Biochemist: The target is an MBL fold metallo-hydrolase from Halobacteria: MNVASVAVPVRTRAPGGTTNAYLLGEAPSILVDPAARTDELDRLVEERSVEHVVVTHTHPDHVGAVDAYAAETGATVWSRYGRSERFREATGRDPDRELLPGATID

The starting minibinder is: QTQRFLVYIIPDPDDDEEKTAYLLEDNDGNIYPLGTKSSLEYLKKRYPGIKLEYNPKIKMYILPGDSKIELENQ

The two are predicted to dock like this:
Amino acid sequence: MNVASVAVPVRTRAPGGTTNAYLLGEAPSILVDPAARTDELDRLVEERSVEHVVVTHTHPDHVGAVDAYAAETGATVWSRYGRSERFREATGRDPDRELLPGATID
Amino acid sequence: QTQRFLVYIIPDPDDDEEKTAYLLEDNDGNIYPLGTKSSLEYLKKRYPGIKLEYNPKIKMYILPGDSKIELENQ
């Protein structure tokens, strides 16, 4: 399977602090934890059919680009199950779906 | 042709968001742990024989599809 990772900036560290966003697959593709926008991440998202955004952490510095990429791609936004309130506090919207054990994403 | 991912959640008993492991399994059985260093450390503690392999091209730990470990789903 075609997987890409992109280091993206996070606000909670000194200058140069980063975390990884991931793209799993090409069509459909899952964008994981887009903490910020970068030119490299934009390019990868444009090259793939991103149909899902998966958020594994609801801290504000890890969800900074979730809304932007979801709006641009029309992707379904998935959040950690049982954390929809924290997700909404961090992003200003509810998730479309929750990650549940045994579920499938396709 | 169409990629499908099976979702695994390995919850931390203290319900700590940083330690709960989320994993996606692809059609070939490769498993992609999503999360922080804390969630990976918990996963290794929970499954001491787990063979997470670091792939430097994608900067991600992967559990390869030929692994023999059985993950508990909630």

Structural biologist: All structures here, and all verdicts on whether binding rises, falls or holds, are computed rather than measured.

Biochemist: Tell me whether the F5Y, E17Q variant gains or loses predicted affinity.

Structural biologist: Neither; it's about unchanged, so the starting design stays. On the binder's first strand, Y5 keeps phenylalanine's packing against target L24 and I30, trading M1 for a hydrogen bond to G25's backbone. In a binder loop, Q17 loses the salt bridge to target R86 but still hydrogen-bonds to T58, suggesting the charge is dispensable.

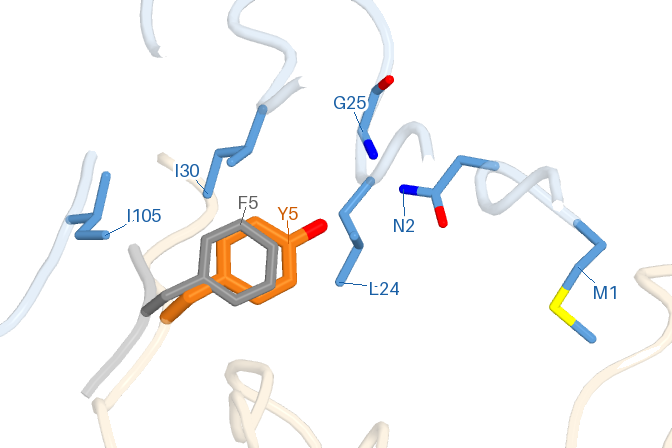
F5Y near target L24, G25 and I30, with the old side chain gray, the new one orange and target residues blue. In every panel, a dashed line is a polar contact in that particular model; the description keeps to bonds found in a majority of the models.

Biochemist: Is F5E with D15E something I'd regret ordering?

Structural biologist: Probably; predicted binding gets far worse, and the binder can't be placed reliably. F5 sat against hydrophobic target residues, where a charge would be costly, and loop residue D15 paired with target R80 and R83. Either mutation could be responsible.

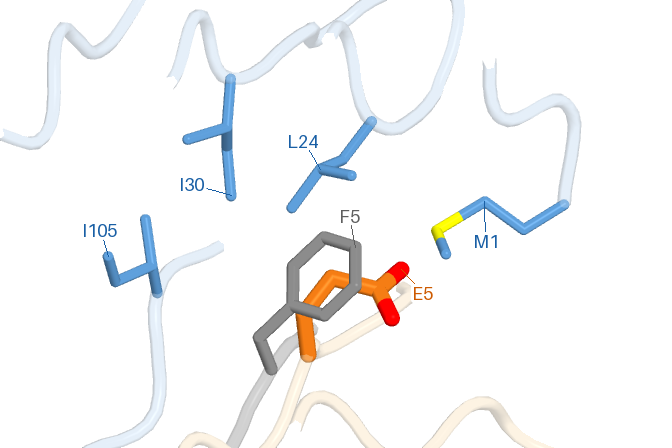
F5E with target M1, L24, I30 and I105.

Biochemist: Is modelled binding better after Q3L and E17V, or not?

Structural biologist: Not. It's worse. Near the binder's N-terminus, L3 adds contact with target I30 and takes over F5's backbone bond to I105, suggesting the strand shifts. V17 loses the bonds to target T58 and only grazes R83 and R86.

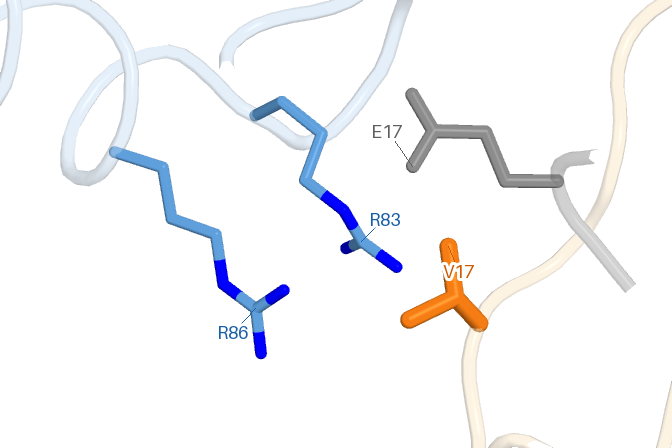
E17V near target R83 and R86, with the old binder laid onto the new pose.

Biochemist: I'm tempted to drop E17L from the panel. Would that mean missing a better binder?

Structural biologist: No, drop it; predicted binding declines, with no dependable pose. Leucine can't reproduce glutamate's side-chain hydrogen bonds to target T58, and this lone mutation suggests that polarity matters here.

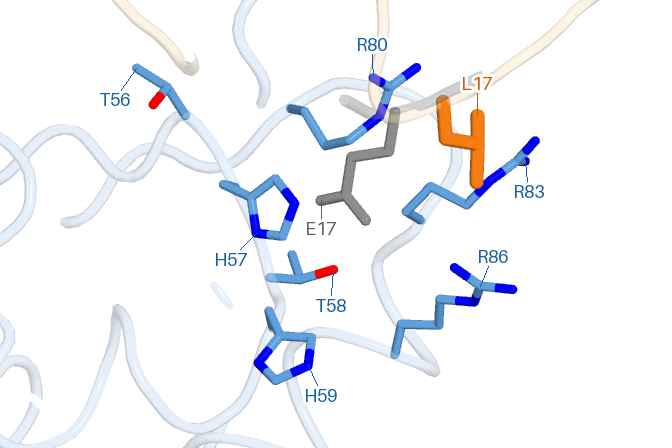
E17L with target H57, T58 and R86.

Biochemist: What is the net effect when the running best takes F5K?

Structural biologist: A net loss in predicted binding. Lysine contacts target T104 instead of M1, L24 and I30, and the backbone bond to I105 disappears. That hydrophobic patch presumably suits a ring better than a charge.

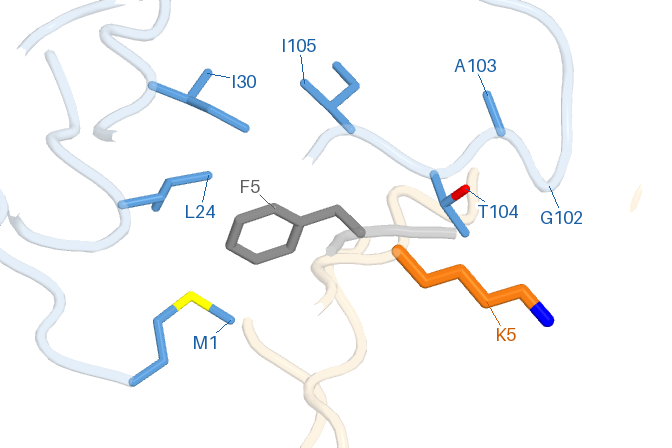
F5K with target M1, L24, I30, T104 and I105.

Biochemist: Does the L6K, L63I variant gain or lose affinity?

Structural biologist: It gains predicted affinity and becomes the running best. On the first strand, L6 rested against target G102, whereas K6 just brushes A103. Position 63, on the fifth strand, has no lasting target contact either way. Binder Y32 picks up target L24 and E17 loses its R86 salt bridge, but the contacts don't explain the gain.

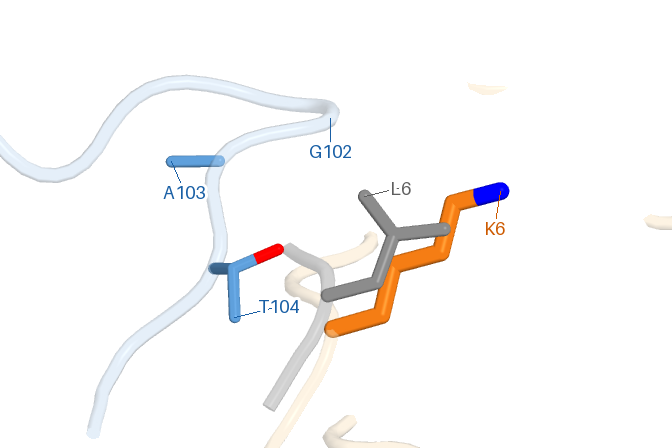
L6K beside target G102, A103 and T104.

Biochemist: Would I regret ordering M60L with N73L?

Structural biologist: Probably; computed binding gets worse. On the fifth strand, L60 lies against target Y22 as methionine did. In the binder's tail, L73 loses asparagine's contact with target P101, and neighbouring Q74 loses its bond to Y81. The tail may be loosening, though neither mutation is isolated.

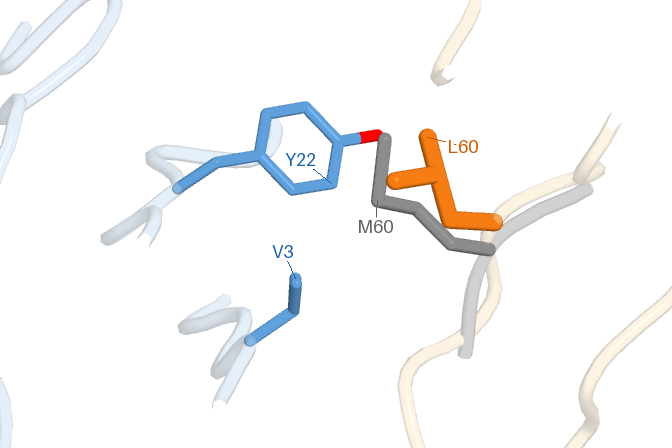
M60L with target V3 and Y22.

Biochemist: Is binding better after Q3E, E18R and Q74R?

Structural biologist: No, it's predicted to be worse. Binder loop positions 3 and 18 only skim the target before and after, while R74 loses the backbone hydrogen bond to target Y81. All three alter charge, and the blame can't be divided.

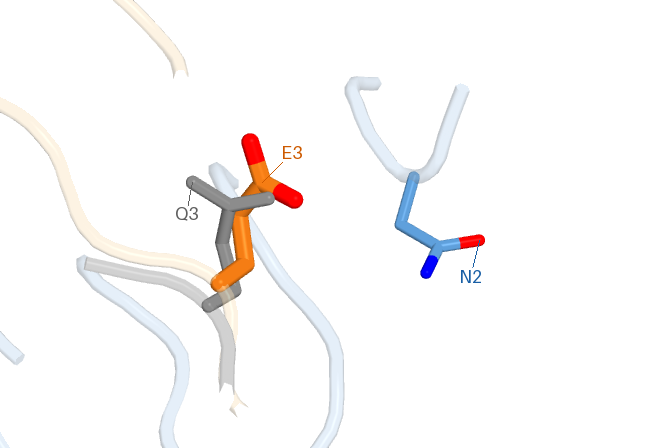
Q3E near target N2.

Biochemist: If I drop E17H with Y22D, am I missing a better binder?

Structural biologist: No, it's expected to bind about the same, so the running best stands. H17 gives up the bonds to target T58. On the binder's second strand, D22 loses target T56, keeps R80 and L99, and bonds to Y81's backbone. Binder D15 loses its salt bridges, but E18 and T20 gain bonds to target R83 and R80, perhaps compensating.

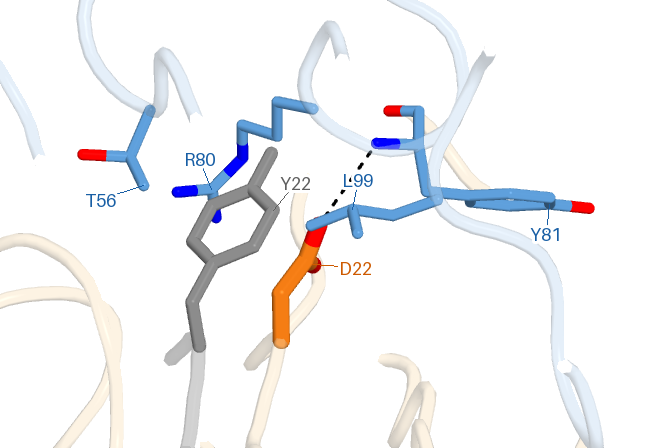
Y22D with target T56, R80, Y81 and L99.

Biochemist: What is the net effect of I58P?

Structural biologist: A net loss in modelled binding. Isoleucine in this binder loop touches target V3; proline reaches A4 and S5 too, while binder Q74 loses its bond to target Y81. The wider contact doesn't account for a loss; proline may constrain the loop awkwardly.

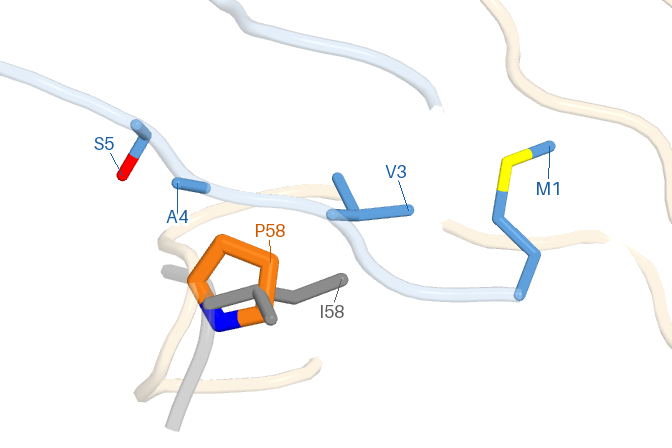
I58P against target V3, A4 and S5.

Biochemist: Tell me whether F5Y, L34F and M60A together gain or lose affinity.

Structural biologist: They lose predicted affinity. Y5 preserves the contacts there. On the third strand, F34 adds target L24 to Y22 and V32, and A60 still touches target Y22. Since F5Y was tolerated earlier, I suspect crowding at 34 or thinner packing at 60.

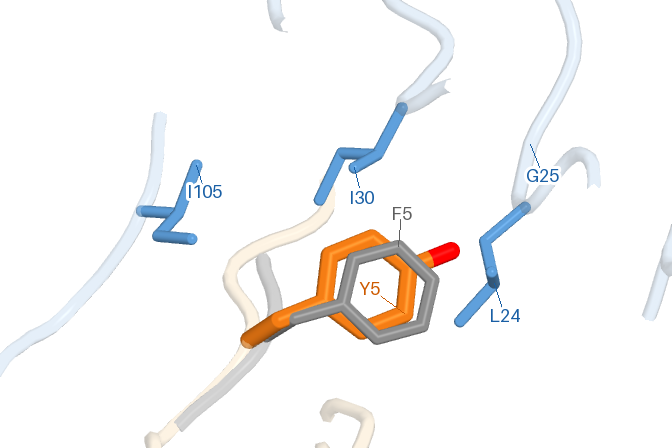
F5Y with target L24, G25, I30 and I105.

Biochemist: Is Y22F with P33L and L40V an order I'd regret?

Structural biologist: No, it improves predicted binding and is the new running best. F22 keeps target T56, R80 and L99 without the hydroxyl. Neither 33, on the third strand, nor 40, in the helix, contacts the target steadily, so they might act through the fold. Binder D15 swaps its arginine salt bridges for a hydrogen bond to target H57. No single mutation can take the credit.

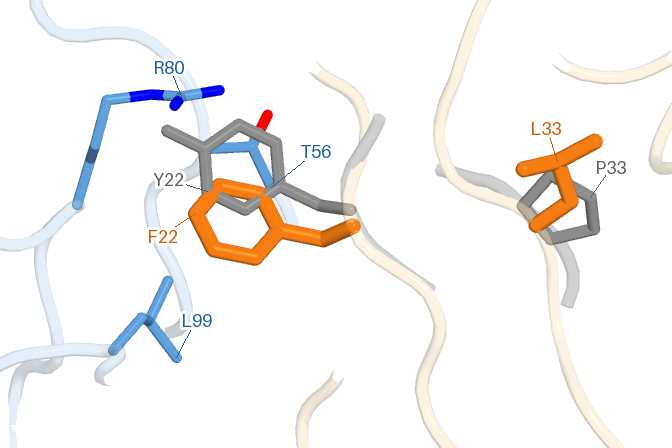
Y22F and P33L, with target T56, R80 and L99.

Biochemist: Is binding better after F22I, or not?

Structural biologist: Better, yes, in the prediction, so it's carried forward. Isoleucine keeps target T56 and R80 while letting go of L99. Contacts alone don't explain that; a beta-branched residue may suit the binder's strand, and this one retains hydrophobic bulk.

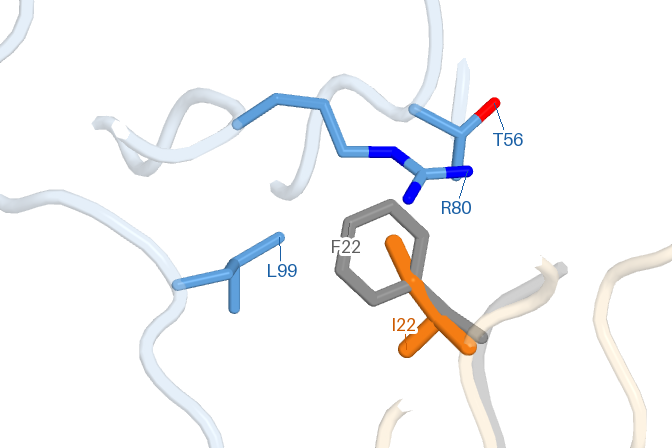
F22I with target T56, R80 and L99.

Biochemist: I'm tempted to drop E18K with D26H. Would I miss a better binder?

Structural biologist: No; predicted binding declines sharply. By now binder E18 forms a salt bridge with target R83. Lysine loses it and brings positive charge beside R80, a plausible cause, and binder D15 loses target H57. On the second strand, H26 touches target M1 as aspartate did, though it could contribute.

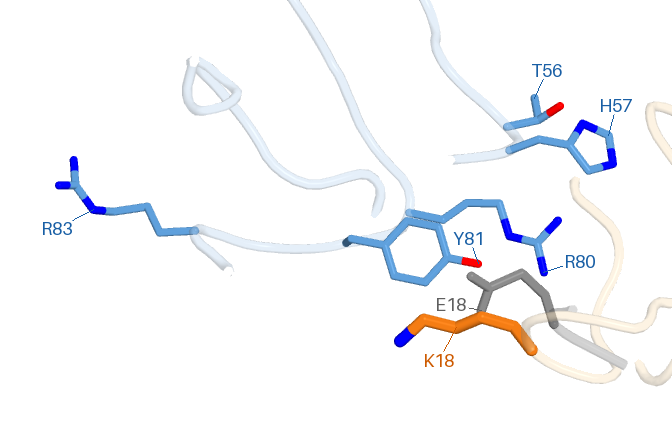
E18K near target R80, Y81 and R83.

Biochemist: What is the net effect of Q3M, L34E and I58V?

Structural biologist: A large net loss in computed binding. M3 trades target M1 for I30, and V58 packs less widely but keeps its backbone bond to S5. My suspect is E34: it hydrogen-bonds to target Y22, but abandons V32 and T56 and puts a negative charge near target D33.

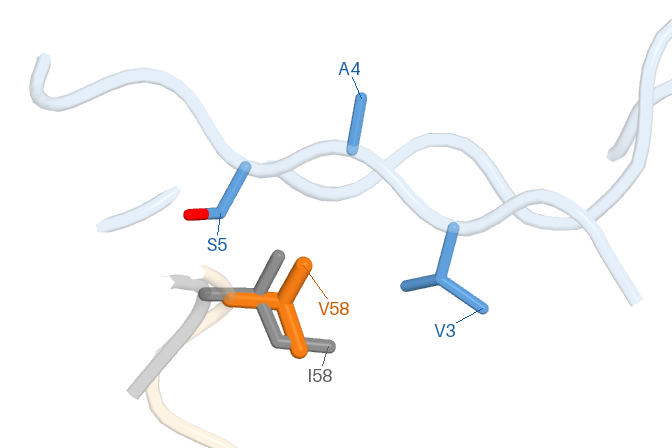
I58V with target V3, A4 and S5.

Biochemist: Does the E17G, I22H variant gain or lose affinity?

Structural biologist: It loses predicted affinity. Glycine forfeits E17's hydrogen bonds to target T58 and H59, and probably makes the loop floppier. H22 keeps target T56 and R80 and regains L99, but binder T20 loses its backbone bond to R80. Both mutations may cost something.

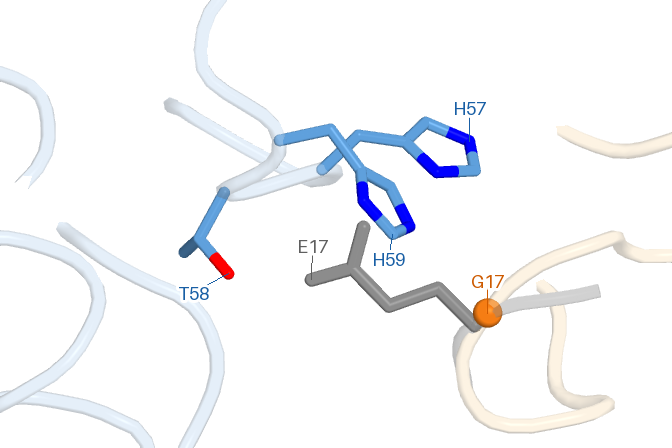
E17G beside target H57, T58 and H59.

Biochemist: Would I regret ordering T36N with N73L?

Structural biologist: Not really; modelled binding is about unchanged, and the running best stays. Binder loop position 36 has no lasting target contact either way, and L73 shifts from target P101 to G102. That hints that M60L mattered in the earlier pairing, although the background differs.

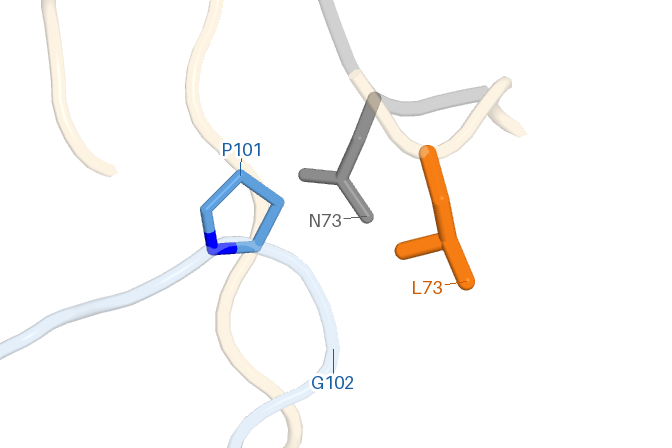
N73L with target P101 and G102.

Biochemist: Is binding better after F5I, E18Q and I22T?

Structural biologist: No, it's predicted to be worse. I5 no longer reaches target L24. Q18 hydrogen-bonds to target R80 but loses the R83 salt bridge, and T22 merely grazes T56. Each gives something up, so none can be singled out.

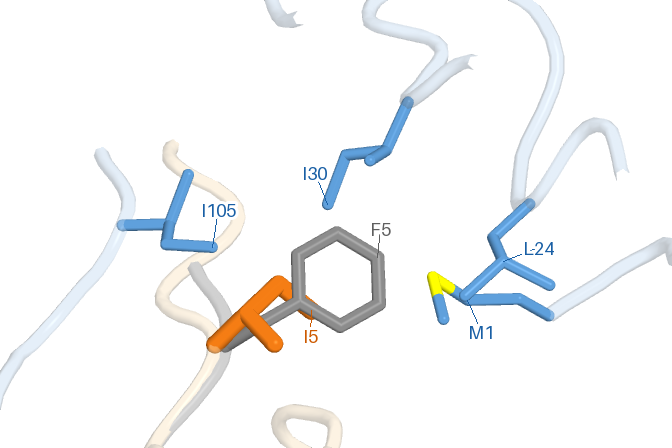
F5I with target M1, L24, I30 and I105.

Biochemist: Which design is best overall?

Structural biologist: The one carrying L6K, Y22I, P33L, L40V and L63I, with a confidently modelled interface and far better predicted binding than the start: QTQRFKVYIIPDPDDDEEKTAILLEDNDGNIYLLGTKSSVEYLKKRYPGIKLEYNPKIKMYIIPGDSKIELENQ

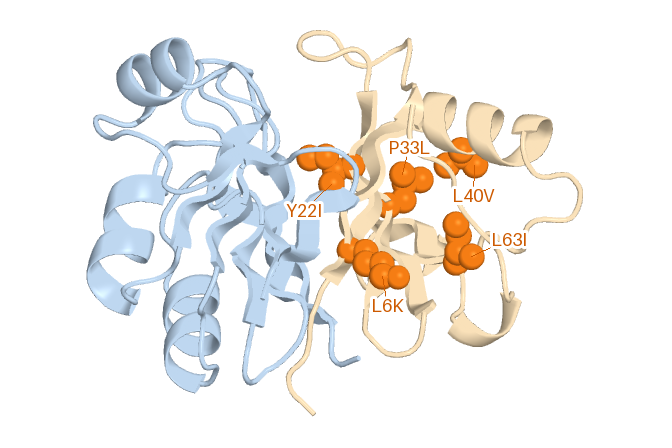
The final complex, with the target pale blue, the binder pale orange and side chains that differ from the start as orange spheres.

Biochemist: What does this target want from a binder?

Structural biologist: The predictions favor a strand whose backbone pairs with target G102, A103 and I105, through binder V7 and an aromatic residue at 5 that covers L24 and I30. They favor hydrophobic side chains at binder 34, 58 and 60, against target V32, V3 and Y22 respectively, and isoleucine at 22 against T56 and R80. In the binder's loop, they favor polar residues: D15 at target H57, glutamate or glutamine at 17 bonding to T58, and an acid at 18 beside R83.

They disfavor lysine at binder 5, leucine at 17 and proline at 58. With less certainty, because these came in combinations, they also argue against an acid at 5 or 34, valine or glycine at 17, and positive charge at 18.